# Nanobody against a bacterial PIN domain-containing protein

The binder covers a patch of helix and loop that is largely nonpolar and aromatic, edged by an acidic residue on one side and a basic one on the other. The target is a PIN domain-containing protein from bacteria; PIN domains are best known as RNA-cutting nucleases. The binder is a nanobody, a single antibody domain that makes contact through its three CDR loops and part of its framework. All structures and effects described here are computed predictions, and no experiment has tested them.

Target sequence: MRLLLDTHVLIWWWTDRSLLPDTIDQMIESGADRIFVSSVNAWEIATKARLGKLPQLLPYLDRYEAAVLDADFKPLNLTMAHGLRAGAYDAPHRDPFDRMLAAQAELEGLTLLTRDPAFAAFPCQTLWHQPMLSEKRLTYRS

Starting nanobody sequence: QVQLQESGGGLVQAGGSLRLSCAASGSSISNYVAGWYRQAPGKQREFVAISHDGKLIYAGSVKGRFTISRDNAKNTVYLQMNSLEPEDTAVYYCNVFRDFRGYWGQGTQVTVSA

Backbone model:
């Protein structure tokens, strides 16, 4: 699959992997899927670090791009088309970070890896850990 | 690879004090961001205090009551917890973090009775 990470998923991957369900953690680690990280993730992380919400990451922000490459994640730049789509959604959801991620997922054909049910308001595909039956089904879908 | 072991938790009355210790093994933690986090029942793990390169940062709810310190010769991080309140009840976790890699301890329970 071609997966786009929600910012919280990327934060947990680097800071506290126990917050990821085992299926999600293995999906990111296995290298079987192409993992994309957005410029929007970087902006939100840098903002949270500056505001004191991610104090352990603040000293390492200058190494952020190297960390993305070391994880074999694919950087995804924000385009004018992504911005226009994000602004155009007729949905009550107001968070500009989430709207931009939804637009990138929709336009680039990516599945957004997120547990936030608010993304159901957008036409993008989302994924979070599979139920037991869905998990067995994914195992047999080679 | 770094392994962390917390100790010093327990039951204490409101207004009391506890000192938490976090012993690291496997590698020196002198170059790490060292910190304490806590998780109350039904809540997300939250930041309490960190120490990095001589700088100390505290969550607003614990500032002035808690003190983080470290002894690099003993490879150990401490949290001195004074004027404890019932809302400080949580599992306390030690963490060390460097260059987008972190290690966690198993946690130690702190319970503050009214």

Numbers run sequentially along each chain as shown, not by an antibody numbering scheme. On the target, Trp14, Thr15, Ser18, Leu19, Pro55, Gln56, Leu57, Tyr64 and Ala67 lie in helices, while Asp16, Pro59, Tyr60, Arg63 and Arg115 lie in loops. In the starting model, binder Phe97 and Phe100 in CDR3 cover much of the aromatic patch. Binder Asp99 forms a salt bridge with target Arg63, and framework Arg45 forms another with target Asp16. Each variant below is compared with the incumbent, the best design up to that point.

Variant 1. The replacement is Val33→Phe in CDR1. Val33 is a small nonpolar residue resting against target Gln56 and Tyr60. The larger ring is predicted to diminish binding, so the incumbent keeps Val33. Phe33 reaches target Pro55, Gln56 and Pro59, but its contact with Tyr60 goes, and binder Phe47 loses its own contact with Pro55. The bulkier side chain may displace neighboring contacts as much as it adds new ones.

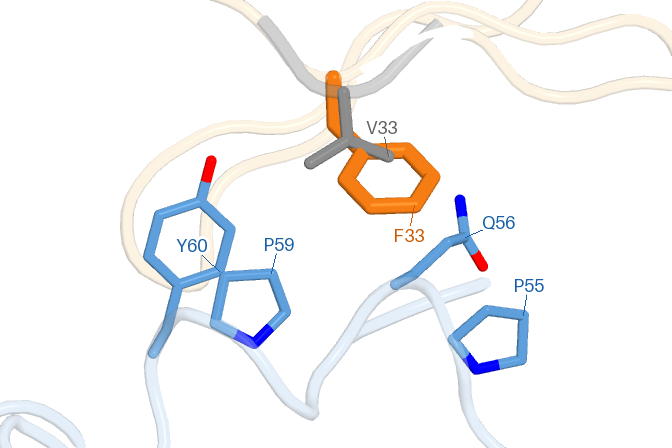
Binder Val33→Phe, with the old side chain in gray, the new one in orange and target residues Pro55, Gln56, Pro59 and Tyr60 in blue. Only one of the repeated predictions is pictured each time, with dashes for its possible hydrogen bonds; the text follows the consensus of the predictions, so the two can differ.

Variant 2. The replacement is Phe97→Tyr in CDR3. Phe97 lies against target Thr15, Gln56, Leu57 and Tyr60. Predicted binding is about the same, and the incumbent stays. Tyr97 keeps all four contacts, adds Trp14 and hydrogen-bonds to that residue's backbone. The aromatic ring is preserved, and the gain from the hydroxyl's new bond is probably offset by the cost of taking a polar group out of water.

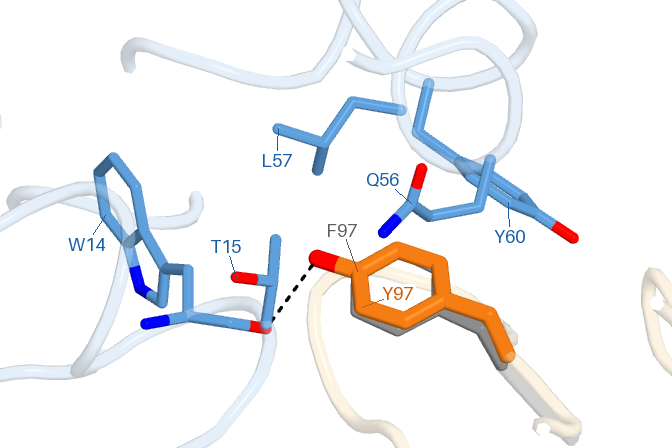
Binder Phe97→Tyr beside target Trp14, Thr15, Gln56, Leu57 and Tyr60.

Variant 3. Three replacements come together: Ile50→Trp + His52→Phe in CDR2 and Phe100→Met in CDR3. Ile50 touches target Pro55, His52 touches Pro59, and Phe100 meets Trp14, Leu57, Tyr60, Arg63, Tyr64 and Ala67. The combination is predicted to diminish binding severely, and none of it is carried forward. The model no longer places the nanobody reliably, so there are no new contacts to interpret. Exchanging the broad Phe100 ring for a flexible Met chain could contribute, but the three effects cannot be separated here.

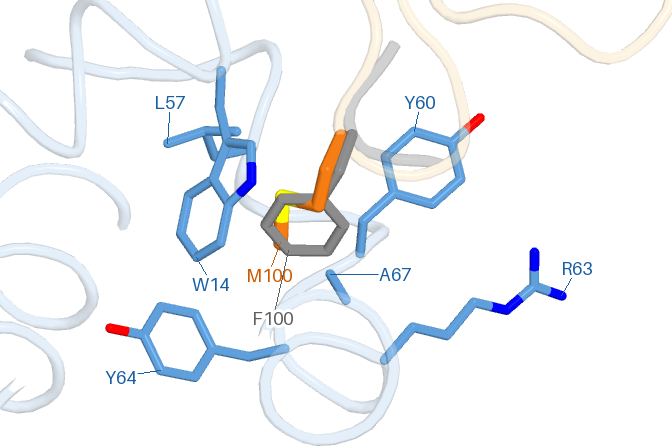
Binder Phe100→Met beside target Trp14, Leu57, Tyr60, Arg63, Tyr64 and Ala67.

Variant 4. The single replacement is Phe100→Leu, at the CDR3 residue that touches target Trp14, Leu57, Tyr60, Arg63, Tyr64 and Ala67. A severe loss of binding is predicted, and Phe100 stays in the incumbent. No dependable binding arrangement emerges for Leu100. Leu is nonpolar too, so greasiness alone seems not to be enough; the likely shortfall is the size and aromatic face of the ring.

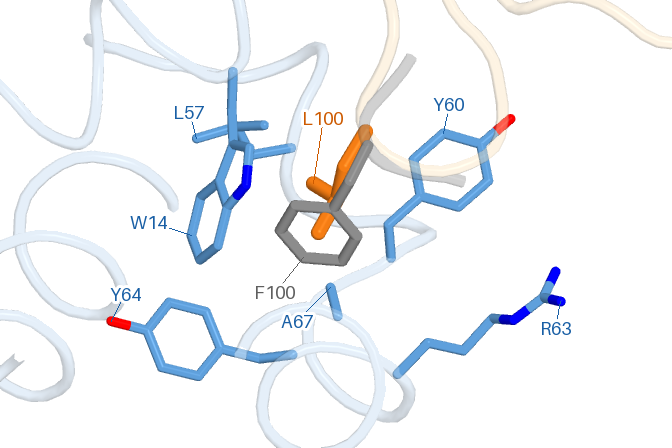
Binder Phe100→Leu beside target Trp14, Leu57, Tyr60, Arg63, Tyr64 and Ala67.

Variant 5. The replacements are Ile50→Phe + Ile57→Val in CDR2 and Asp99→Met in CDR3. Ile50 touches target Pro55, Ile57 has no steady contact, and Asp99 packs against Arg63 while forming a salt bridge with it. Together they are predicted to diminish binding by a wide margin, and the incumbent is unchanged. Again the modelled complex is too uncertain to read contacts from. Met99 cannot offer a charge to Arg63, which is a plausible part of the loss, though the other two replacements may share in it.

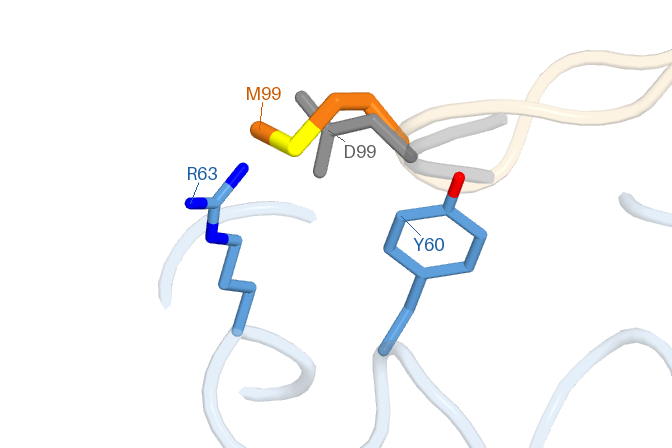
Binder Asp99→Met beside target Tyr60 and Arg63.

Variant 6. The replacement is Gly102→Asp in CDR3. Gly102 has no side chain and only grazes target Trp14. The change is predicted to diminish binding greatly, so Gly102 remains. The model finds no trustworthy placement for this variant. Asp brings a negative charge to a region that already includes the target's acidic Asp16, so repulsion is a reasonable suspicion.

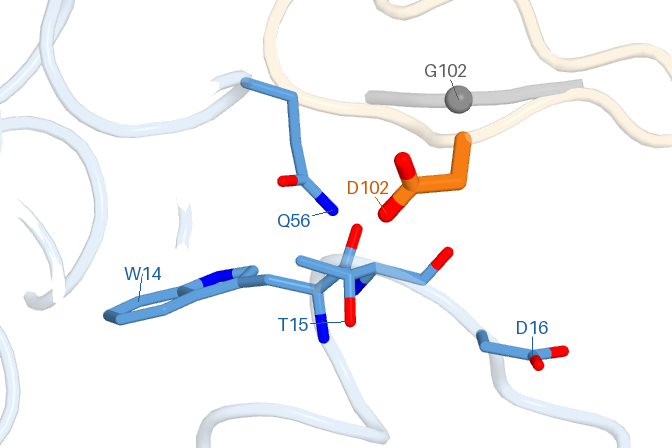
Binder Gly102→Asp, laid onto the earlier design's pose, beside target Trp14, Thr15, Asp16 and Gln56.

Variant 7. The replacement is Gly102→Ile, at the same position that grazes target Trp14. This one is predicted to boost binding, and Ile102 enters the incumbent. Ile102 packs against target Thr15. Elsewhere, binder Gln44 meets Leu19, Arg45 hydrogen-bonds to Ser18 and Ile57 reaches Pro55, while Phe47 leaves Pro55, Phe97 leaves Thr15 and Trp104 gives up its hydrogen bond to the Thr15 backbone. An uncharged, nonpolar side chain probably suits this spot by covering surface that Gly leaves open.

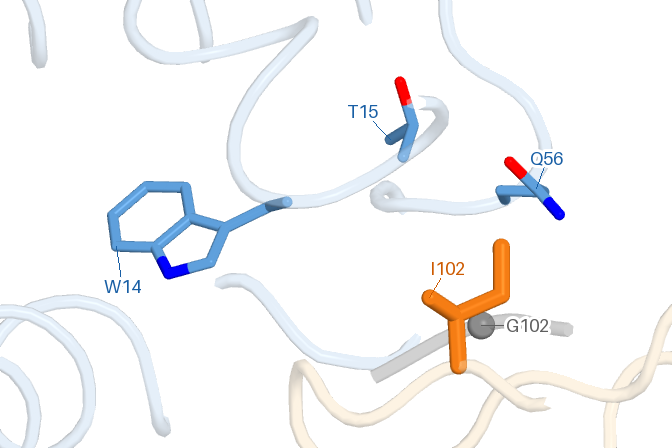
Binder Gly102→Ile beside target Trp14, Thr15 and Gln56.

Variant 8. Val33→Phe is made again, now alongside Ile102. Val33 still rests against target Gln56 and Tyr60. A large drop in binding is predicted, and Val33 stays. No credible placement of Phe33 results, so the contacts cannot say why the replacement costs more here than it does beside Gly102.

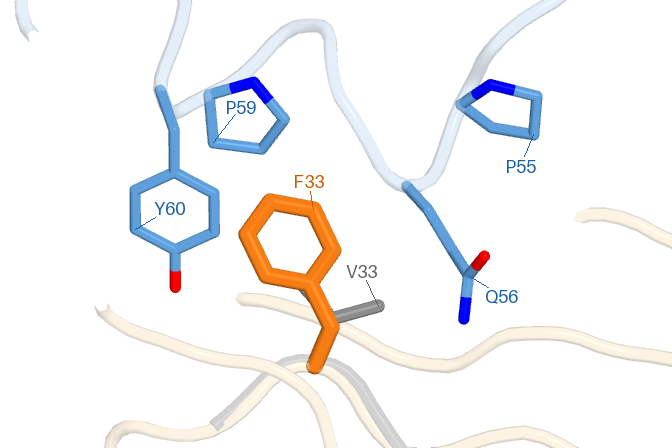
Binder Val33→Phe, laid onto the earlier design's pose, beside target Pro55, Gln56, Pro59 and Tyr60.

Variant 9. The replacement is Asn95→Gln in CDR3. Asn95 hydrogen-bonds to target Gln56. Binding is predicted to diminish greatly, and the incumbent keeps Asn95. Gln95 loses that bond and merely brushes Thr15. Both side chains end in the same amide, so the extra length of Gln is the likely problem.

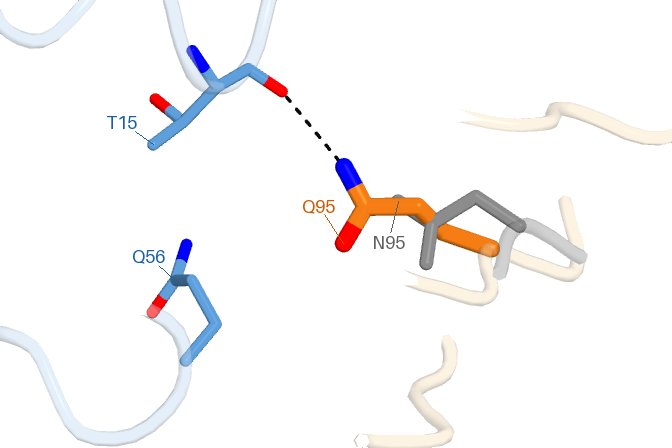
Binder Asn95→Gln beside target Thr15 and Gln56.

Variant 10. The replacement is Asp99→Ile in CDR3, at the residue that packs against target Arg63 and forms a salt bridge with it. It is predicted to diminish binding greatly, leaving Asp99 in place. The model gives no firm position for the new side chain. Ile is uncharged, so it would leave Arg63 without its ionic partner, the probable source of the loss.

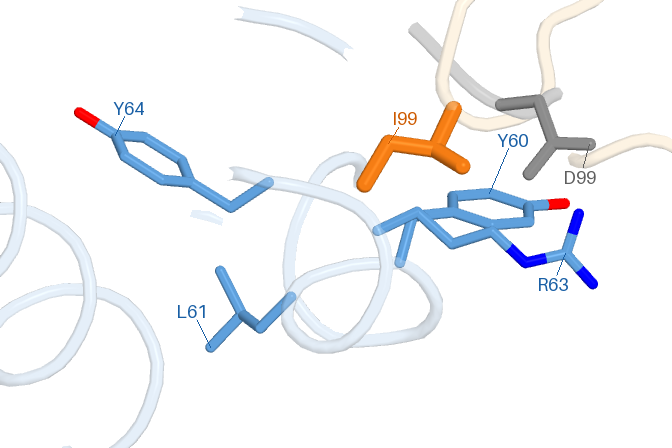
Binder Asp99→Ile, laid onto the earlier design's pose, beside target Tyr60, Leu61, Arg63 and Tyr64.

Variant 11. The replacement is Asp99→Tyr, again at the salt-bridge partner of target Arg63. The forecast is a severe loss of binding, and Asp99 is retained. Here too, the modelled placement is unreliable. Tyr offers an aromatic ring and a hydroxyl but no negative charge under ordinary conditions, and these appear to be poor substitutes for the acid.

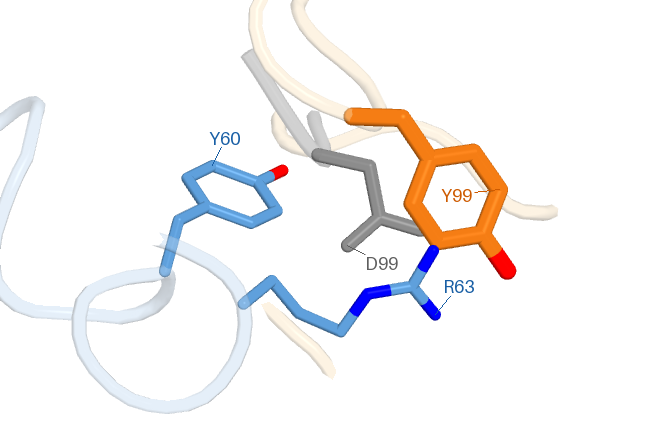
Binder Asp99→Tyr beside target Tyr60 and Arg63.

Variant 12. The replacement is Arg98→Phe in CDR3. Arg98 packs against target Tyr60. This change is predicted to boost binding, so Phe98 joins Ile102 in the incumbent. Phe98 also packs against Tyr60, and the backbone of neighboring Phe97 gains a hydrogen bond to the same target residue. An aromatic ring is a natural companion for Tyr60, which may explain the gain.

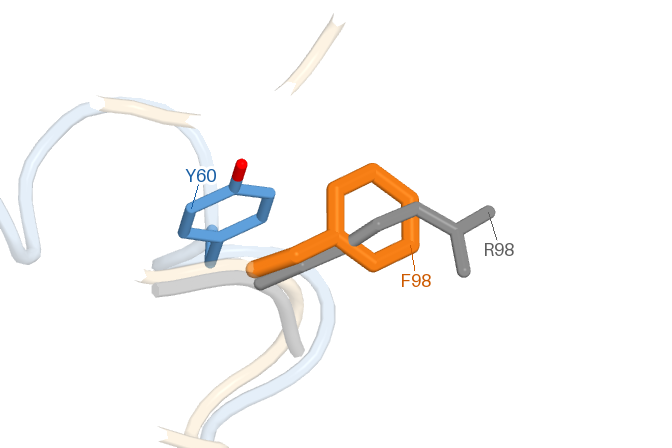
Binder Arg98→Phe beside target Tyr60.

Variant 13. Asn95→Gln is made again, now with Phe98 and Ile102 present. Asn95 here makes only slight contact with target Gln56. The result is another large predicted loss of binding, and Asn95 stays. Gln95 does gain a hydrogen bond to the backbone of Thr15, yet that evidently does not compensate. As before, the longer side chain may simply fit poorly.

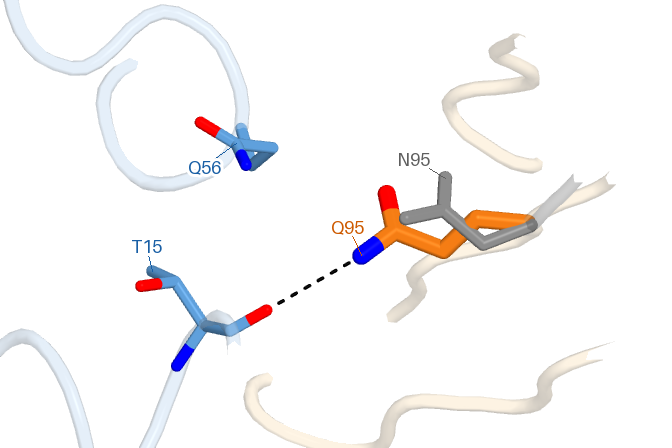
Binder Asn95→Gln beside target Thr15 and Gln56.

Variant 14. Three replacements come together: Val33→Phe in CDR1 and Phe98→Arg + Ile102→Ser in CDR3. Val33 touches target Gln56 and Tyr60, Phe98 touches Tyr60, and Ile102 touches Thr15. The set is predicted to boost binding, and all three enter the incumbent, which thereby regains its original Arg98. Phe33 now spans Pro55, Gln56, Pro59 and Tyr60, Arg98 packs against Tyr60, and Ser102 both packs against Thr15 and hydrogen-bonds to its backbone. Phe97 regains Thr15 but loses its backbone hydrogen bond to Tyr60, while Ile50 leaves Pro55 and His52 leaves Pro59. The gain belongs to the set, but one comparison helps: this design differs from variants 1 and 8 only at position 102, so the fate of Phe33 appears to depend on the residue there.

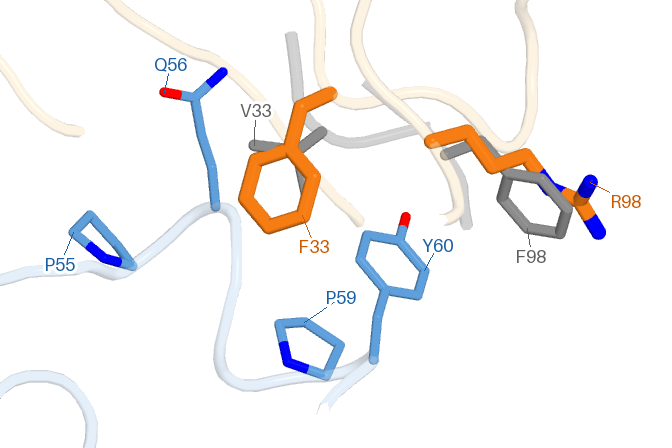
Binder Val33→Phe and Phe98→Arg beside target Pro55, Gln56, Pro59 and Tyr60.

Variant 15. The replacements are His52→Asn in CDR2 and Asn95→Tyr + Asp99→Glu in CDR3. His52 grazes target Pro59 and Tyr60, Asn95 grazes Thr15 and Gln56, and Asp99 holds Arg63 through packing and a salt bridge. Together they are predicted to diminish binding greatly, so none is kept. Asn52 still skims Pro59, Tyr95 hydrogen-bonds to the Thr15 backbone, and Glu99 packs against Tyr60 and Arg63 without the salt bridge. Binder Tyr37 also loses its hydrogen bond to Gln56. Glu has the right charge but a longer chain, which may suit Arg63 less well; the shared result cannot settle this.

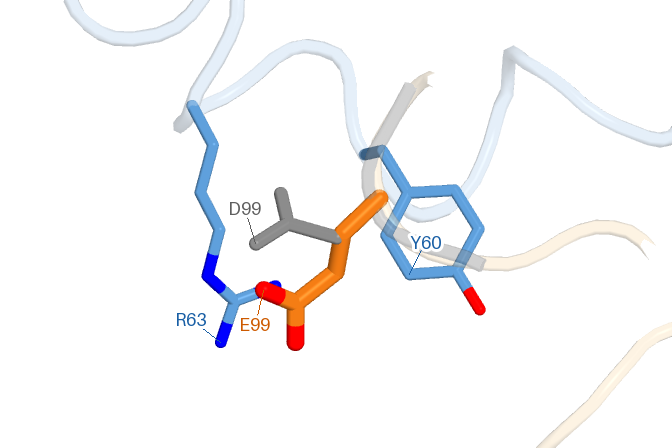
Binder Asp99→Glu beside target Tyr60 and Arg63.

Variant 16. The replacement is Phe97→Gln in CDR3, where Phe97 covers target Thr15, Gln56, Leu57 and Tyr60. Binding is predicted to fall sharply, and Phe97 remains. Gln97 hydrogen-bonds to the Trp14 backbone but packs only against Gln56. Binder Asp99 gains contact with Tyr60 and Trp104 a hydrogen bond to the Thr15 backbone, while Tyr37 loses its bond to Gln56. A polar chain is probably a poor replacement for a ring on this nonpolar surface.

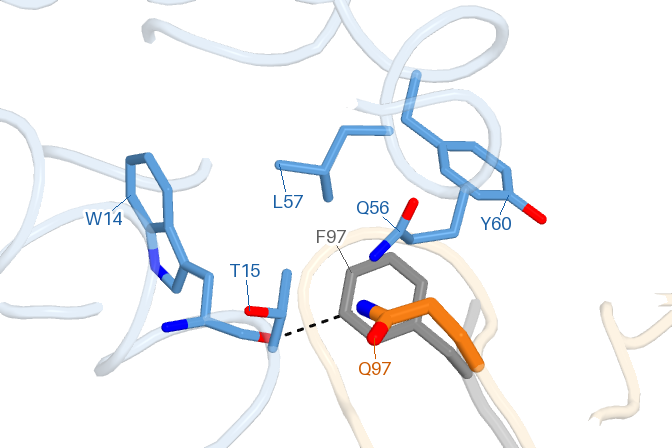
Binder Phe97→Gln beside target Trp14, Thr15, Gln56, Leu57 and Tyr60.

Variant 17. The replacement is Ser102→Val in CDR3. Ser102 packs against target Thr15 and hydrogen-bonds to its backbone. Predicted binding hardly moves, and the incumbent keeps Ser102. Val102 only skims Trp14 and Thr15, and binder Ile50 loses contact with Gln56. The lost hydrogen bond seems to be worth little overall, perhaps because Val's nonpolar surface makes up for it.

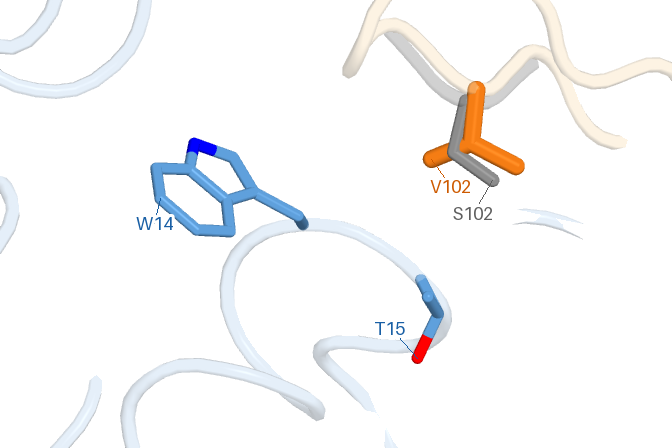
Binder Ser102→Val beside target Trp14 and Thr15.

The best design overall is variant 14. It differs from the starting nanobody by Val33→Phe and Gly102→Ser, and it is predicted to bind far better.

Final nanobody sequence: QVQLQESGGGLVQAGGSLRLSCAASGSSISNYFAGWYRQAPGKQREFVAISHDGKLIYAGSVKGRFTISRDNAKNTVYLQMNSLEPEDTAVYYCNVFRDFRSYWGQGTQVTVSA

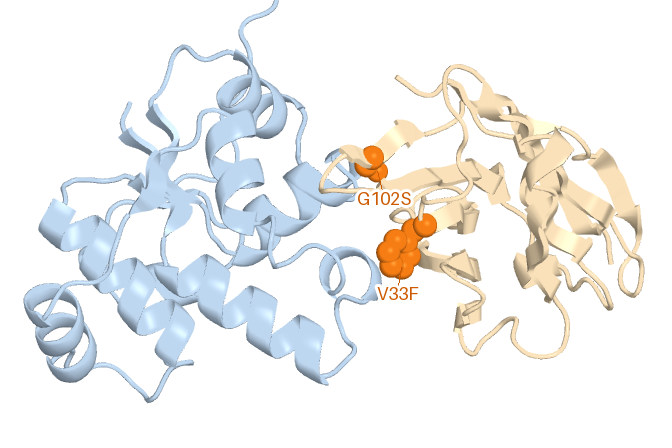
The whole final complex, with the target in pale blue, the binder in pale orange and the side chains that differ from the start as orange spheres.

## What this target wants from a binder

The predictions favor an aromatic core in CDR3 with an acid set within it. Position 100 calls for Phe against target Trp14, Leu57, Tyr60, Arg63, Tyr64 and Ala67; Leu alone is heavily penalized, and Met fails in company with other changes. Position 97 accepts Phe or Tyr over Thr15, Gln56, Leu57 and Tyr60, but not Gln. Between them, position 99 should stay Asp to pair with Arg63. Ile and Tyr each fail there alone, while Met and Glu fail only within combinations, so the case against Glu is weaker.

Position 95 favors the short amide of Asn. Gln is heavily penalized in two backgrounds even when it gains a hydrogen bond, and Tyr has been tried only alongside other changes. Position 98 is more tolerant: Phe improves on Arg in one background, yet Arg returns in the best design, and both pack against Tyr60.

Positions 33 and 102 are best chosen together. Phe33 is unfavorable beside Gly102 or Ile102 but does well beside Ser102, and Val102 performs about as well as Ser. Ile102 helps when position 33 is Val, whereas Asp102 is strongly disfavored in the starting design. The contacts do not explain why Ile and Val differ so much beside Phe33.

In CDR2, changes at positions 50, 52 and 57 appear only in failed combinations, so their individual effects remain open. The framework contacts, including Arg45 with target Asp16 and Tyr37 with Gln56, persist in the best design but have not been varied. For this surface, the predictions favor keeping the rings at 97 and 100 and the acid at 99, and testing any larger CDR1 residue together with position 102.